Side-chain preferences at a nanobody interface with a Pedobacter helix-turn-helix protein

An aspartate, set in a short loop between a helix and a strand, was the most distinctive residue of the site studied here, which belongs to a helix-turn-helix type 11 domain-containing protein from Pedobacter. The binder was a nanobody, numbered sequentially along its chain and not by an antibody convention. All structures and effects on binding were computed, and are best taken as plausible estimates that no experiment has checked.

The target sequence, possibly one domain of the protein, was: MNAMKVDLNRVITIDALIRQKATGSPDCLAEHLNISRRALFDTLNFMRVQLDAPIVYSKIRRTYTYQEHGSFSFKYRKV

The starting nanobody was: EVQLVESGGGLVQAGGSLRLSCAASGSISRIASRRWYRQAPGKQRELVASITASGRIDYVDSVKGRFTISRDNAENTLYLQMNSLKPEDTAVYYCWDLTGGPYATAYWGQGTQVTVSS

This is the structural model for those sequences.
Amino acid sequence: MNAMKVDLNRVITIDALIRQKATGSPDCLAEHLNISRRALFDTLNFMRVQLDAPIVYSKIRRTYTYQEHGSFSFKYRKV
Amino acid sequence: EVQLVESGGGLVQAGGSLRLSCAASGSISRIASRRWYRQAPGKQRELVASITASGRIDYVDSVKGRFTISRDNAENTLYLQMNSLKPEDTAVYYCWDLTGGPYATAYWGQGTQVTVSS
């Protein structure tokens, strides 16, 4: 059985939109990305569970936000 | 709705140990991430340790090697084992849970005081 996959470009795009507080509701975000609701929820779950991103939905602001500042790093690093 | 109750705080001498517990109750489905935060007087609240549903664990550098986060999923309880305590660890410690799903919500406990004397 194949392991769970995630589209890295999708993660990067979602991160940028969350930082800008510009995602809209879950349905708006899925439509913007041209993906199904399930694909969006799987991507958000990956970000929360595998990347430990504190993604919260604000009903008042009608957007996803981060609970606190942080960053992702997807670059290979020399050690 | 999720309720979080911390326990295990108290007064301890430097070099000592404490174990904090956070019991979660209520509608406890789809917890994506659980964390400990702390807030010292006059300072901003800071992340101490985190554990995700997949078991990913991270710590702030100042507690690495001294603190251990763990959980008991059967009892919906989060733990923080704090060893080699220092006066700078003095703070109110808060439990934090993040639900999963499209309308993910974060829940906070009321906090438990940890005081480390020299």
């Amino acid at each position: 059985m194949n392991a769970m996959k995630v589209d890295l470009n999708r993660v990067i795009t979602i991160d940028a939109l969350i930082r800008q507080k510009a995602t809209g509701s879950p349905d708006c975000l899925a439509e913007h990305l041209n993906i199904s609701r399930r694909a969006l929820f799987d991507t958000l779950n990956f970000m929360r569970v595998q990347l430990d991103a504190p993604i919260v939905y604000s009903k008042i602001r009608r957007t996803y936000t981060y609970q606190e500042h942080g960053s992702f790093s997807f670059k290979y690093r020399k050690v | 709705e999720v309720q979080l109750v911390e326990s295990g705080g108290g007064l301890v001498q430097a070099g000592g140990s404490l174990r904090l517990s956070c019991a979660a109750s209520g509608s406890i489905s789809r917890i994506a991430s659980r964390r400990w935060y702390r807030q010292a007087p006059g300072k901003q609240r800071e992340l101490v340790a985190s554990i995700t549903a997949s078991g990913r664990i991270d710590y702030v550098d100042s507690v690495k090697g001294r603190f251990t986060i763990s959980r008991d999923n059967a009892e919906n309880t989060l733990y923080l084992q704090m060893n080699s305590l220092k006066p700078e660890d003095t703070a109110v410690y808060y439990c934090w849970d993040l639900t999963g799903g499209p309308y993910a919500t974060a829940y906070w406990g009321q906090g438990t005081q940890v005081t480390v004397s020299s």

In the starting model, that aspartate, target Asp52, was met by binder Ser33 and Arg35 from CDR1 and Ser50 and Thr52 from CDR2. Arg35 formed salt bridges with both Asp52 and target Glu68. CDR2 also lay against target Val49, while CDR3 ran past the strand bearing target Tyr57 to the helical residues Pro26 and Phe41. Each mutant was made from, and compared with, the best design up to that point, called the parent sequence.

If tested, the A53V/G101R mutant was expected to come out far behind the parent sequence. Binder Ala53 in CDR2 had rested on target Val49, and the backbone of Gly101 in CDR3 had hydrogen-bonded to target Arg48. Both edits added bulk, and one put a positive charge near an arginine. The mutant could not be placed reliably on the target, and the effects of its edits could not be separated.

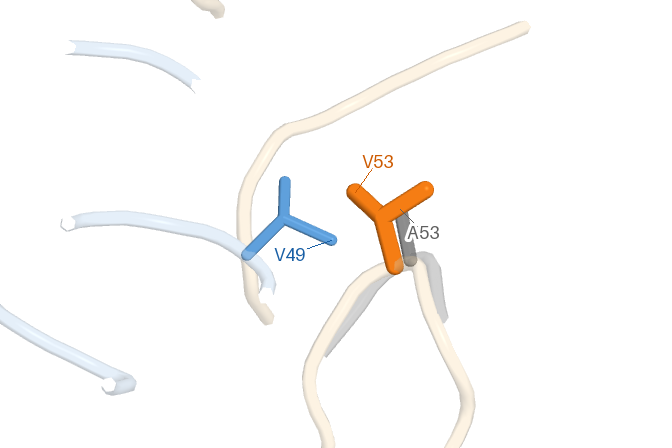
A53V is overlaid on the parent's pose beside target Val49, with the old side chain gray, the new one orange and target residues blue. The close-ups each come from a single predicted structure, whose polar contacts are dashed; the text counts only contacts that most of the models share.

Adding S54A was predicted to make binding tighter. In CDR2, binder Ser54 had hydrogen-bonded to the backbone of target Val49, whereas alanine packed against that residue. Binder Arg56 also gained a hydrogen bond to target Gln50, and binder Asp58 no longer sat close to the like charge of target Asp52. A methyl group probably suited the nonpolar valine, though the gain may equally have come from the loop settling differently. S54A was carried forward.

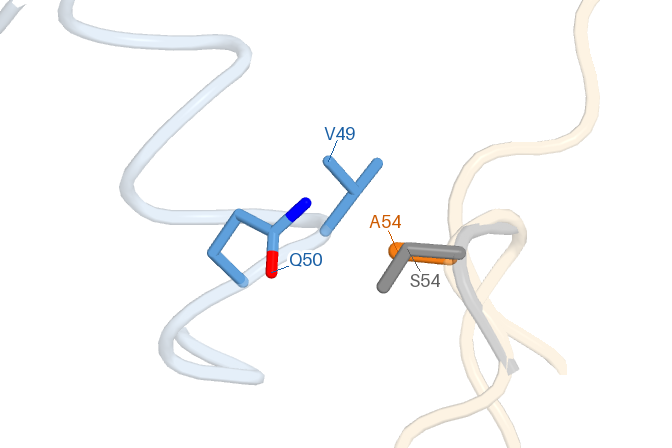
S54A is shown with target Val49 and Gln50.

According to the model, binding after S50V moved downward relative to the parent sequence. The hydroxyl of binder Ser50 had hydrogen-bonded to target Asp52, and valine could only rest against it. Binder Ala106 picked up contact with target Val56, but the bond from Arg56 to Gln50 disappeared. Covering a carboxylate while removing one of its polar partners was the likely cost, and serine stayed.

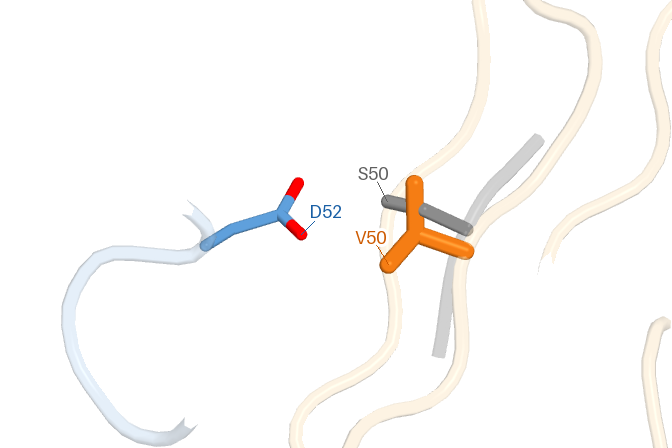
S50V is shown with target Asp52.

The T99I/Y103D mutant was forecast to fall behind the parent sequence. Within CDR3, Thr99 had only grazed target Arg48, but Tyr103 had lain against target Pro26 and Tyr57. No dependable pose emerged. Replacing an aromatic ring with a small charged group on that largely nonpolar surface seemed the more disruptive edit, although a contribution from T99I could not be excluded.

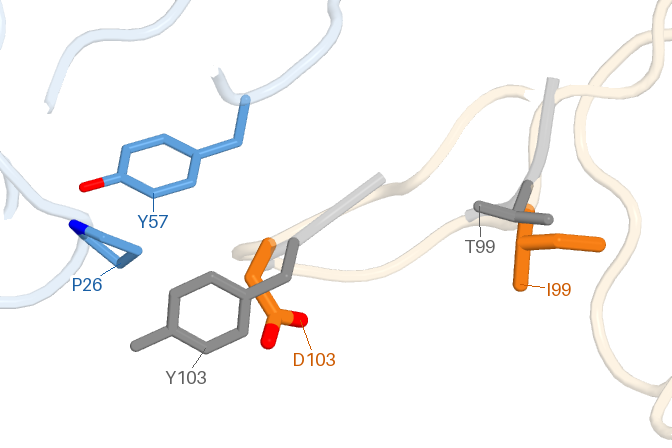
Y103D and T99I are shown with target Pro26 and Tyr57.

Introducing A53V alone was expected to make binding much weaker. Binder Ala53 made only light contact with target Val49 in this parent, yet the valine mutant had no trustworthy placement. So slight a contact did not explain the result, and the branched side chain may have crowded the target helix or distorted CDR2. A53V could thus have accounted for the earlier A53V/G101R result, leaving the effect of G101R unknown.

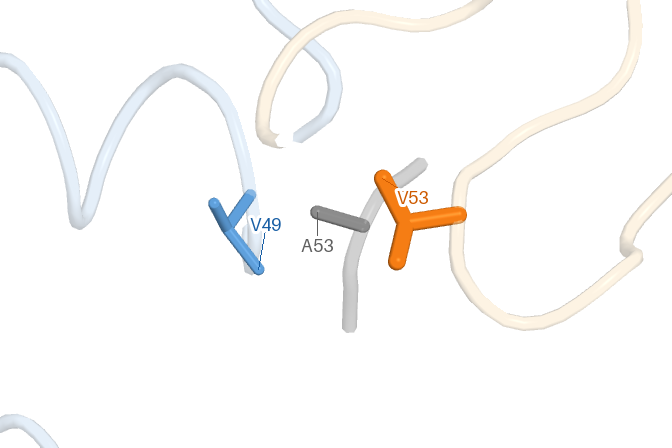
A53V is shown with target Val49.

Modelled binding after P102L moved sharply upward. Binder Pro102, in CDR3, had contacted target Pro26 and Phe41 and made a backbone hydrogen bond to target Tyr64. Leucine preserved these contacts and also reached target Arg37 and Leu40. The longer, flexible hydrocarbon side chain apparently filled a hydrophobic recess among the helices that the compact proline ring had only partly occupied. P102L joined S54A in the parent sequence.

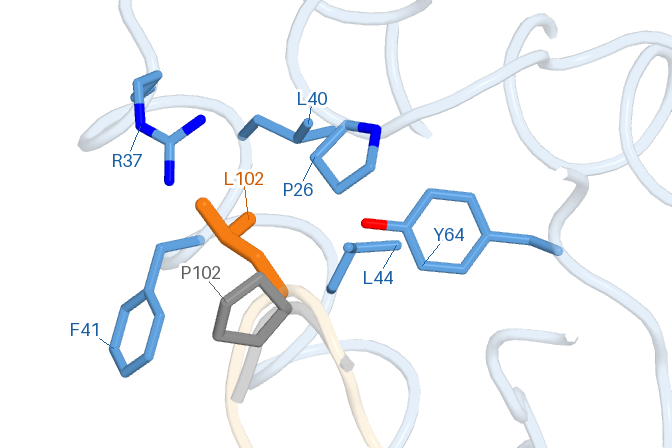
P102L is shown with target Pro26, Arg37, Leu40, Phe41, Leu44 and Tyr64.

Were L102H tested, it would be expected to finish far behind the parent sequence. Histidine touched the same target residues as leucine and added hydrogen bonds to Tyr64 and the backbone of Arg37. Elsewhere, binder Trp96 lost a hydrogen bond to target Gln67, binder Leu98 left target Ile55, and binder Asp58 again approached target Asp52. The new bonds presumably could not repay the cost of burying a flat, polar ring in a mostly greasy recess.

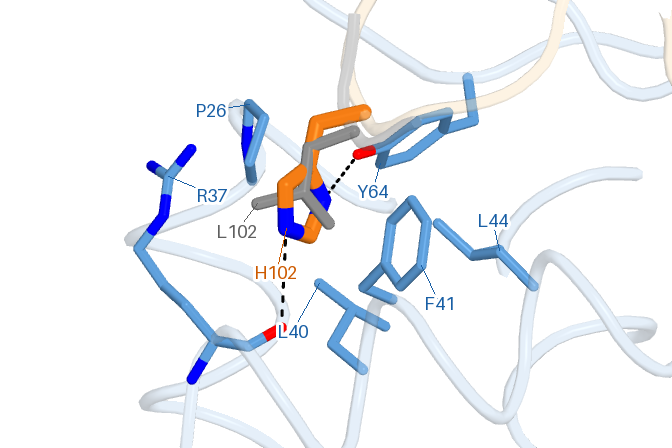
L102H is shown with target Pro26, Arg37, Leu40, Phe41, Leu44 and Tyr64.

Adding S50H was predicted to weaken binding greatly. Like serine, histidine hydrogen-bonded to target Asp52, and it packed against that residue as well. However, binder Trp96 lost its bond to target Gln67, and binder Leu98 its contact with target Ile55. Taken with S50V, this suggested that position 50 needed to be small as well as polar, since the larger donor seemed to disturb the fit of CDR3.

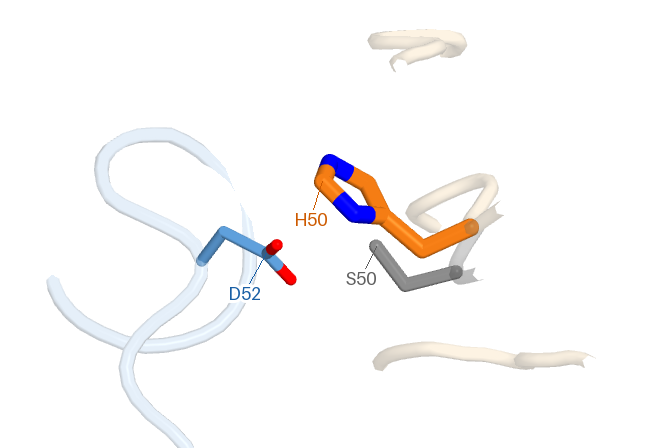
S50H is shown with target Asp52.

In the model, binding after G100A moved neither up nor down to any clear degree. Binder Gly100 in CDR3 had brushed target Arg48, and alanine brushed both Arg48 and Asn45. There appeared to be room for a methyl group but little for it to bury against. The parent sequence kept its glycine.

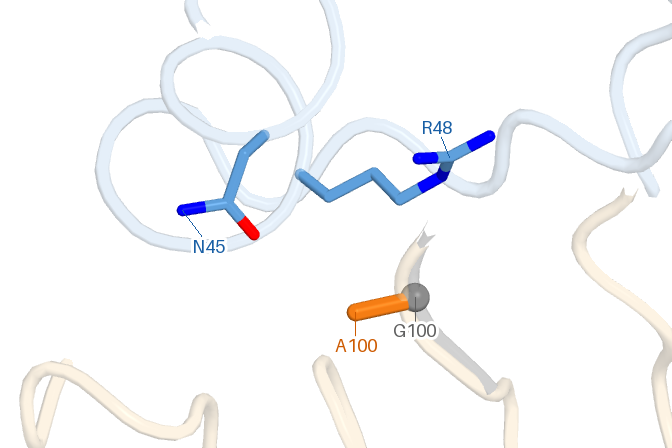
G100A is shown with target Asn45 and Arg48.

The S50N/L102R mutant was expected to trail the parent sequence by a wide margin. It replaced the binder serine bonded to target Asp52 with a larger amide, and the leucine in the helical recess with a positive charge that would lie near target Arg37. The model found no convincing pose. Both edits ran against the preferences inferred so far, and either might have been responsible.

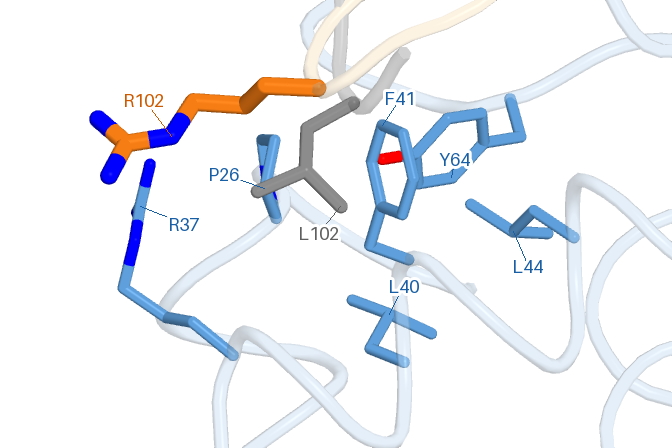
L102R is overlaid on the parent's pose among target Pro26, Arg37, Leu40, Phe41, Leu44 and Tyr64.

Introducing Y103I was predicted to make binding far weaker. Isoleucine contacted target Pro26 and Tyr57 just as binder Tyr103 had, so the identity of the partners did not explain the loss. Their shape may have mattered, because a flat aromatic ring can lie broadly against proline and tyrosine rings in a way that a branched aliphatic group cannot. Hydrophobicity alone did not seem sufficient here.

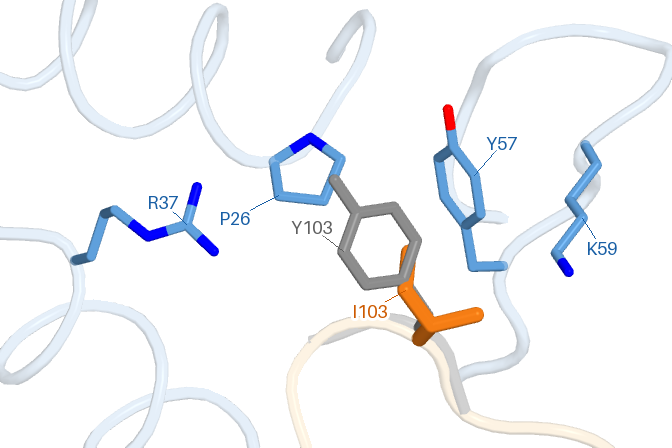
Y103I is shown with target Pro26, Arg37, Tyr57 and Lys59.

Computed binding after L98F/Y103S dropped steeply relative to the parent sequence. Binder Leu98 had nestled among target Arg48, Pro54, Ile55 and Val56, and Tyr103 had covered target Pro26 and Tyr57. The mutant had no reliable bound structure. Phenylalanine may have been too large for the leucine's space, but the loss of the ring at 103 offered an explanation by itself, so L98F could not be judged.

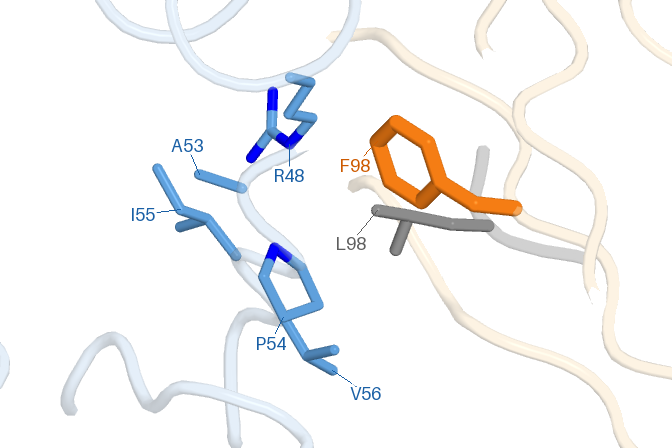
L98F is overlaid on the parent's pose among target Arg48, Ala53, Pro54, Ile55 and Val56.

If tested, W96Y/G100E was expected to come out ahead of the parent sequence. At the base of CDR3, tyrosine kept the hydrogen bond and packing that Trp96 had made with target Gln67 but gave up contact with target Pro54. Glu100 packed against target Asn45, where glycine had merely skimmed Arg48. The backbone of binder Gly101 gained a bond to Asn45, and framework residues Leu47 and Trp108 met target Glu68 and Gln67, respectively. A negative charge may have suited the neighbourhood of Arg48, although no salt bridge was seen. Neither edit could be credited alone, and both were carried forward.

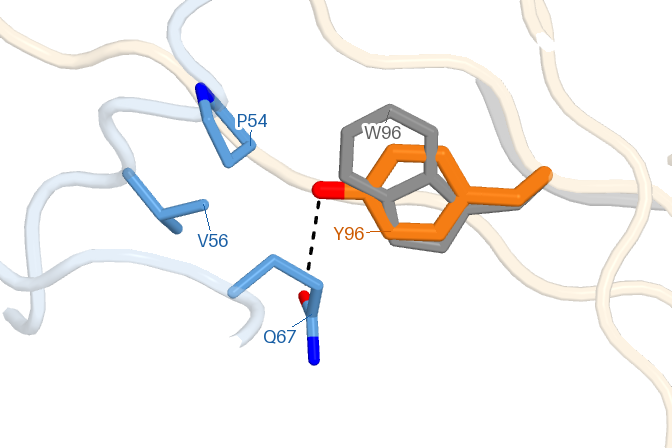
W96Y is shown with target Pro54, Val56 and Gln67.

Adding T52I/G101L was predicted to loosen binding considerably. Binder Thr52 had hydrogen-bonded to the backbone of target Val49 while packing against Val49 and Asp52, and the backbone of Gly101 had bonded to target Asn45 and Arg48. No credible pose was obtained. Isoleucine lacked the threonine's hydroxyl, and leucine may have obstructed a close backbone approach, but their shares of the loss were unresolved.

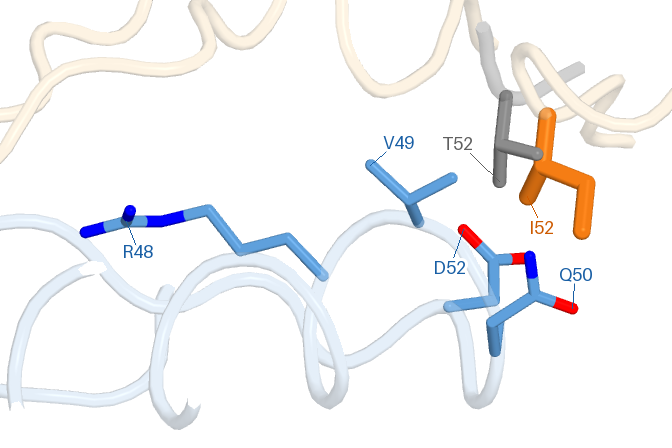
T52I is shown with target Arg48, Val49, Gln50 and Asp52.

By the model's estimate, binding after L98I/E100N moved downward. Isoleucine retained the leucine's contacts with target Pro54 and Val56 but lost Arg48 and Ile55, while Asn100 still packed on target Asn45. Binder Ala106 and Trp108 also drew away from target Val56 and Gln67, respectively. Branching nearer the backbone may have shortened the reach of residue 98, though removing the charge at 100 could also have contributed.

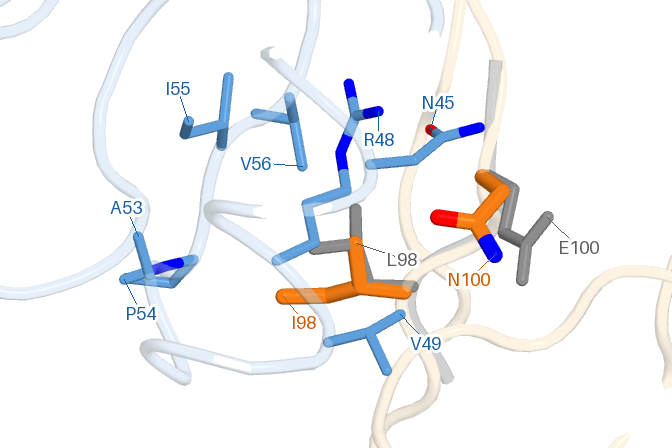
L98I and E100N are shown with target Asn45, Arg48, Val49, Pro54, Ile55 and Val56.

The T52Q mutant was forecast to land well behind the parent sequence, by a large margin. Glutamine still packed against target Val49 and Asp52, but it hydrogen-bonded to Asp52 instead of the Val49 backbone. Binder Ala54 lost contact with Val49, Arg56 with target Gln50, and Leu47 with target Glu68. The longer side chain probably eased CDR2 off the helix, suggesting that threonine mattered for holding a hydroxyl at short range.

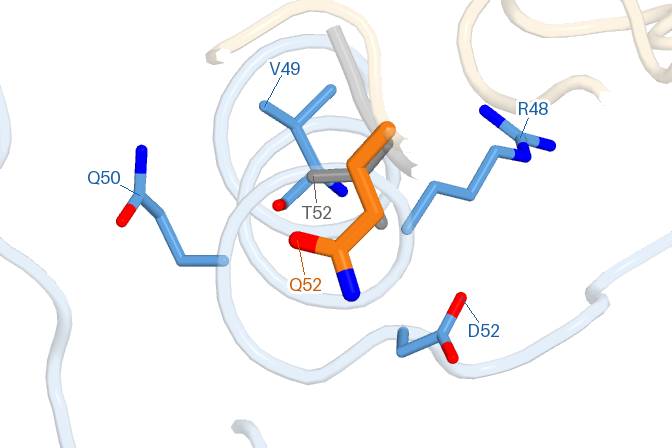
T52Q is shown with target Arg48, Val49, Gln50 and Asp52.

Introducing R35I/L102F was expected to make binding much weaker. Binder Arg35 had bridged target Asp52 and Glu68, bonded to the Asp52 backbone and packed on Pro54, and isoleucine could offer none of those polar interactions. Phenylalanine meanwhile asked the recess around Leu102 to accept a larger, rigid group. The mutant could not be positioned with any certainty. Losing the salt bridges was a plausible cause, but neither edit was examined alone.

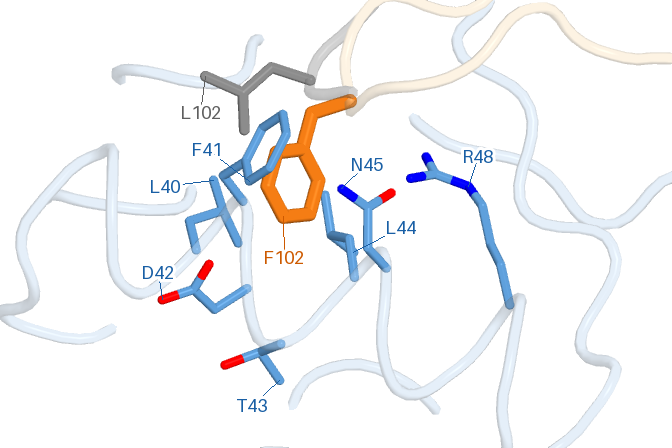
L102F is overlaid on the parent's pose near target Leu40, Phe41, Leu44, Asn45 and Arg48.

Predicted binding after Y96N stayed about level with the parent sequence. Asparagine kept the hydrogen bond to target Gln67 without the tyrosine's packing, and binder Tyr37 gained a bond to Gln67 too. Binder Arg35 lost its bond to the target Asp52 backbone, while Leu98 and Ala106 lost contact with target Ile55 and Val56, respectively. An aromatic ring therefore seemed dispensable at 96, but with no clear gain, tyrosine was retained.

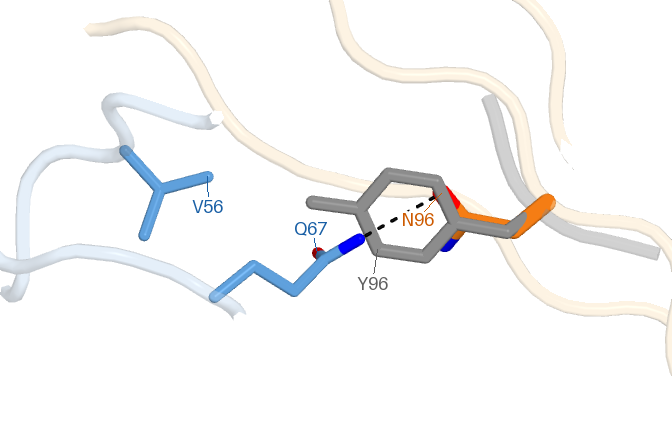
Y96N is shown with target Val56 and Gln67.

The best design overall carried S54A/W96Y/G100E/P102L. It had a confidently modelled interface and was predicted to bind far better than the starting nanobody.

Its sequence was: EVQLVESGGGLVQAGGSLRLSCAASGSISRIASRRWYRQAPGKQRELVASITAAGRIDYVDSVKGRFTISRDNAENTLYLQMNSLKPEDTAVYYCYDLTEGLYATAYWGQGTQVTVSS

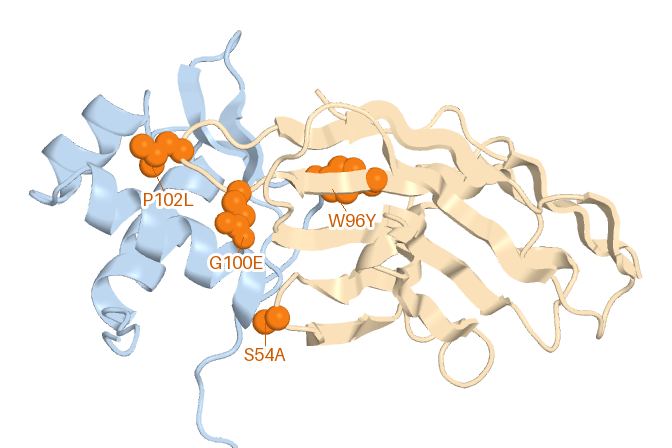
The final complex is shown with the target pale blue, the binder pale orange and the side chains that differ from the start as orange spheres.

Taken together, the predictions favored a binder that matched the target's helical recess and acidic loop residues with closely sized side chains. In CDR3, they favored leucine at 102, packed among target Pro26, Arg37, Leu40 and Phe41, and an aromatic ring at 103 against Pro26 and Tyr57. In CDR2, they favored small hydroxyl-bearing residues at 50 and 52, bonded to target Asp52 and the Val49 backbone, and alanines at 53 and 54 beside Val49. Support for binder Arg35 between the target's carboxylates, Leu98 against the strand and Gly101 by the helix was less direct, since these were changed only in paired edits. Positions 96 and 100 appeared more tolerant: every residue tried at 96 bonded to target Gln67, and Tyr96 with Glu100 was the preferred pair. The predictions argued against enlarging residues 50, 52 or 53, burying a polar group at 102, removing the ring at 103, or accepting a new hydrogen bond at the expense of the surrounding fit.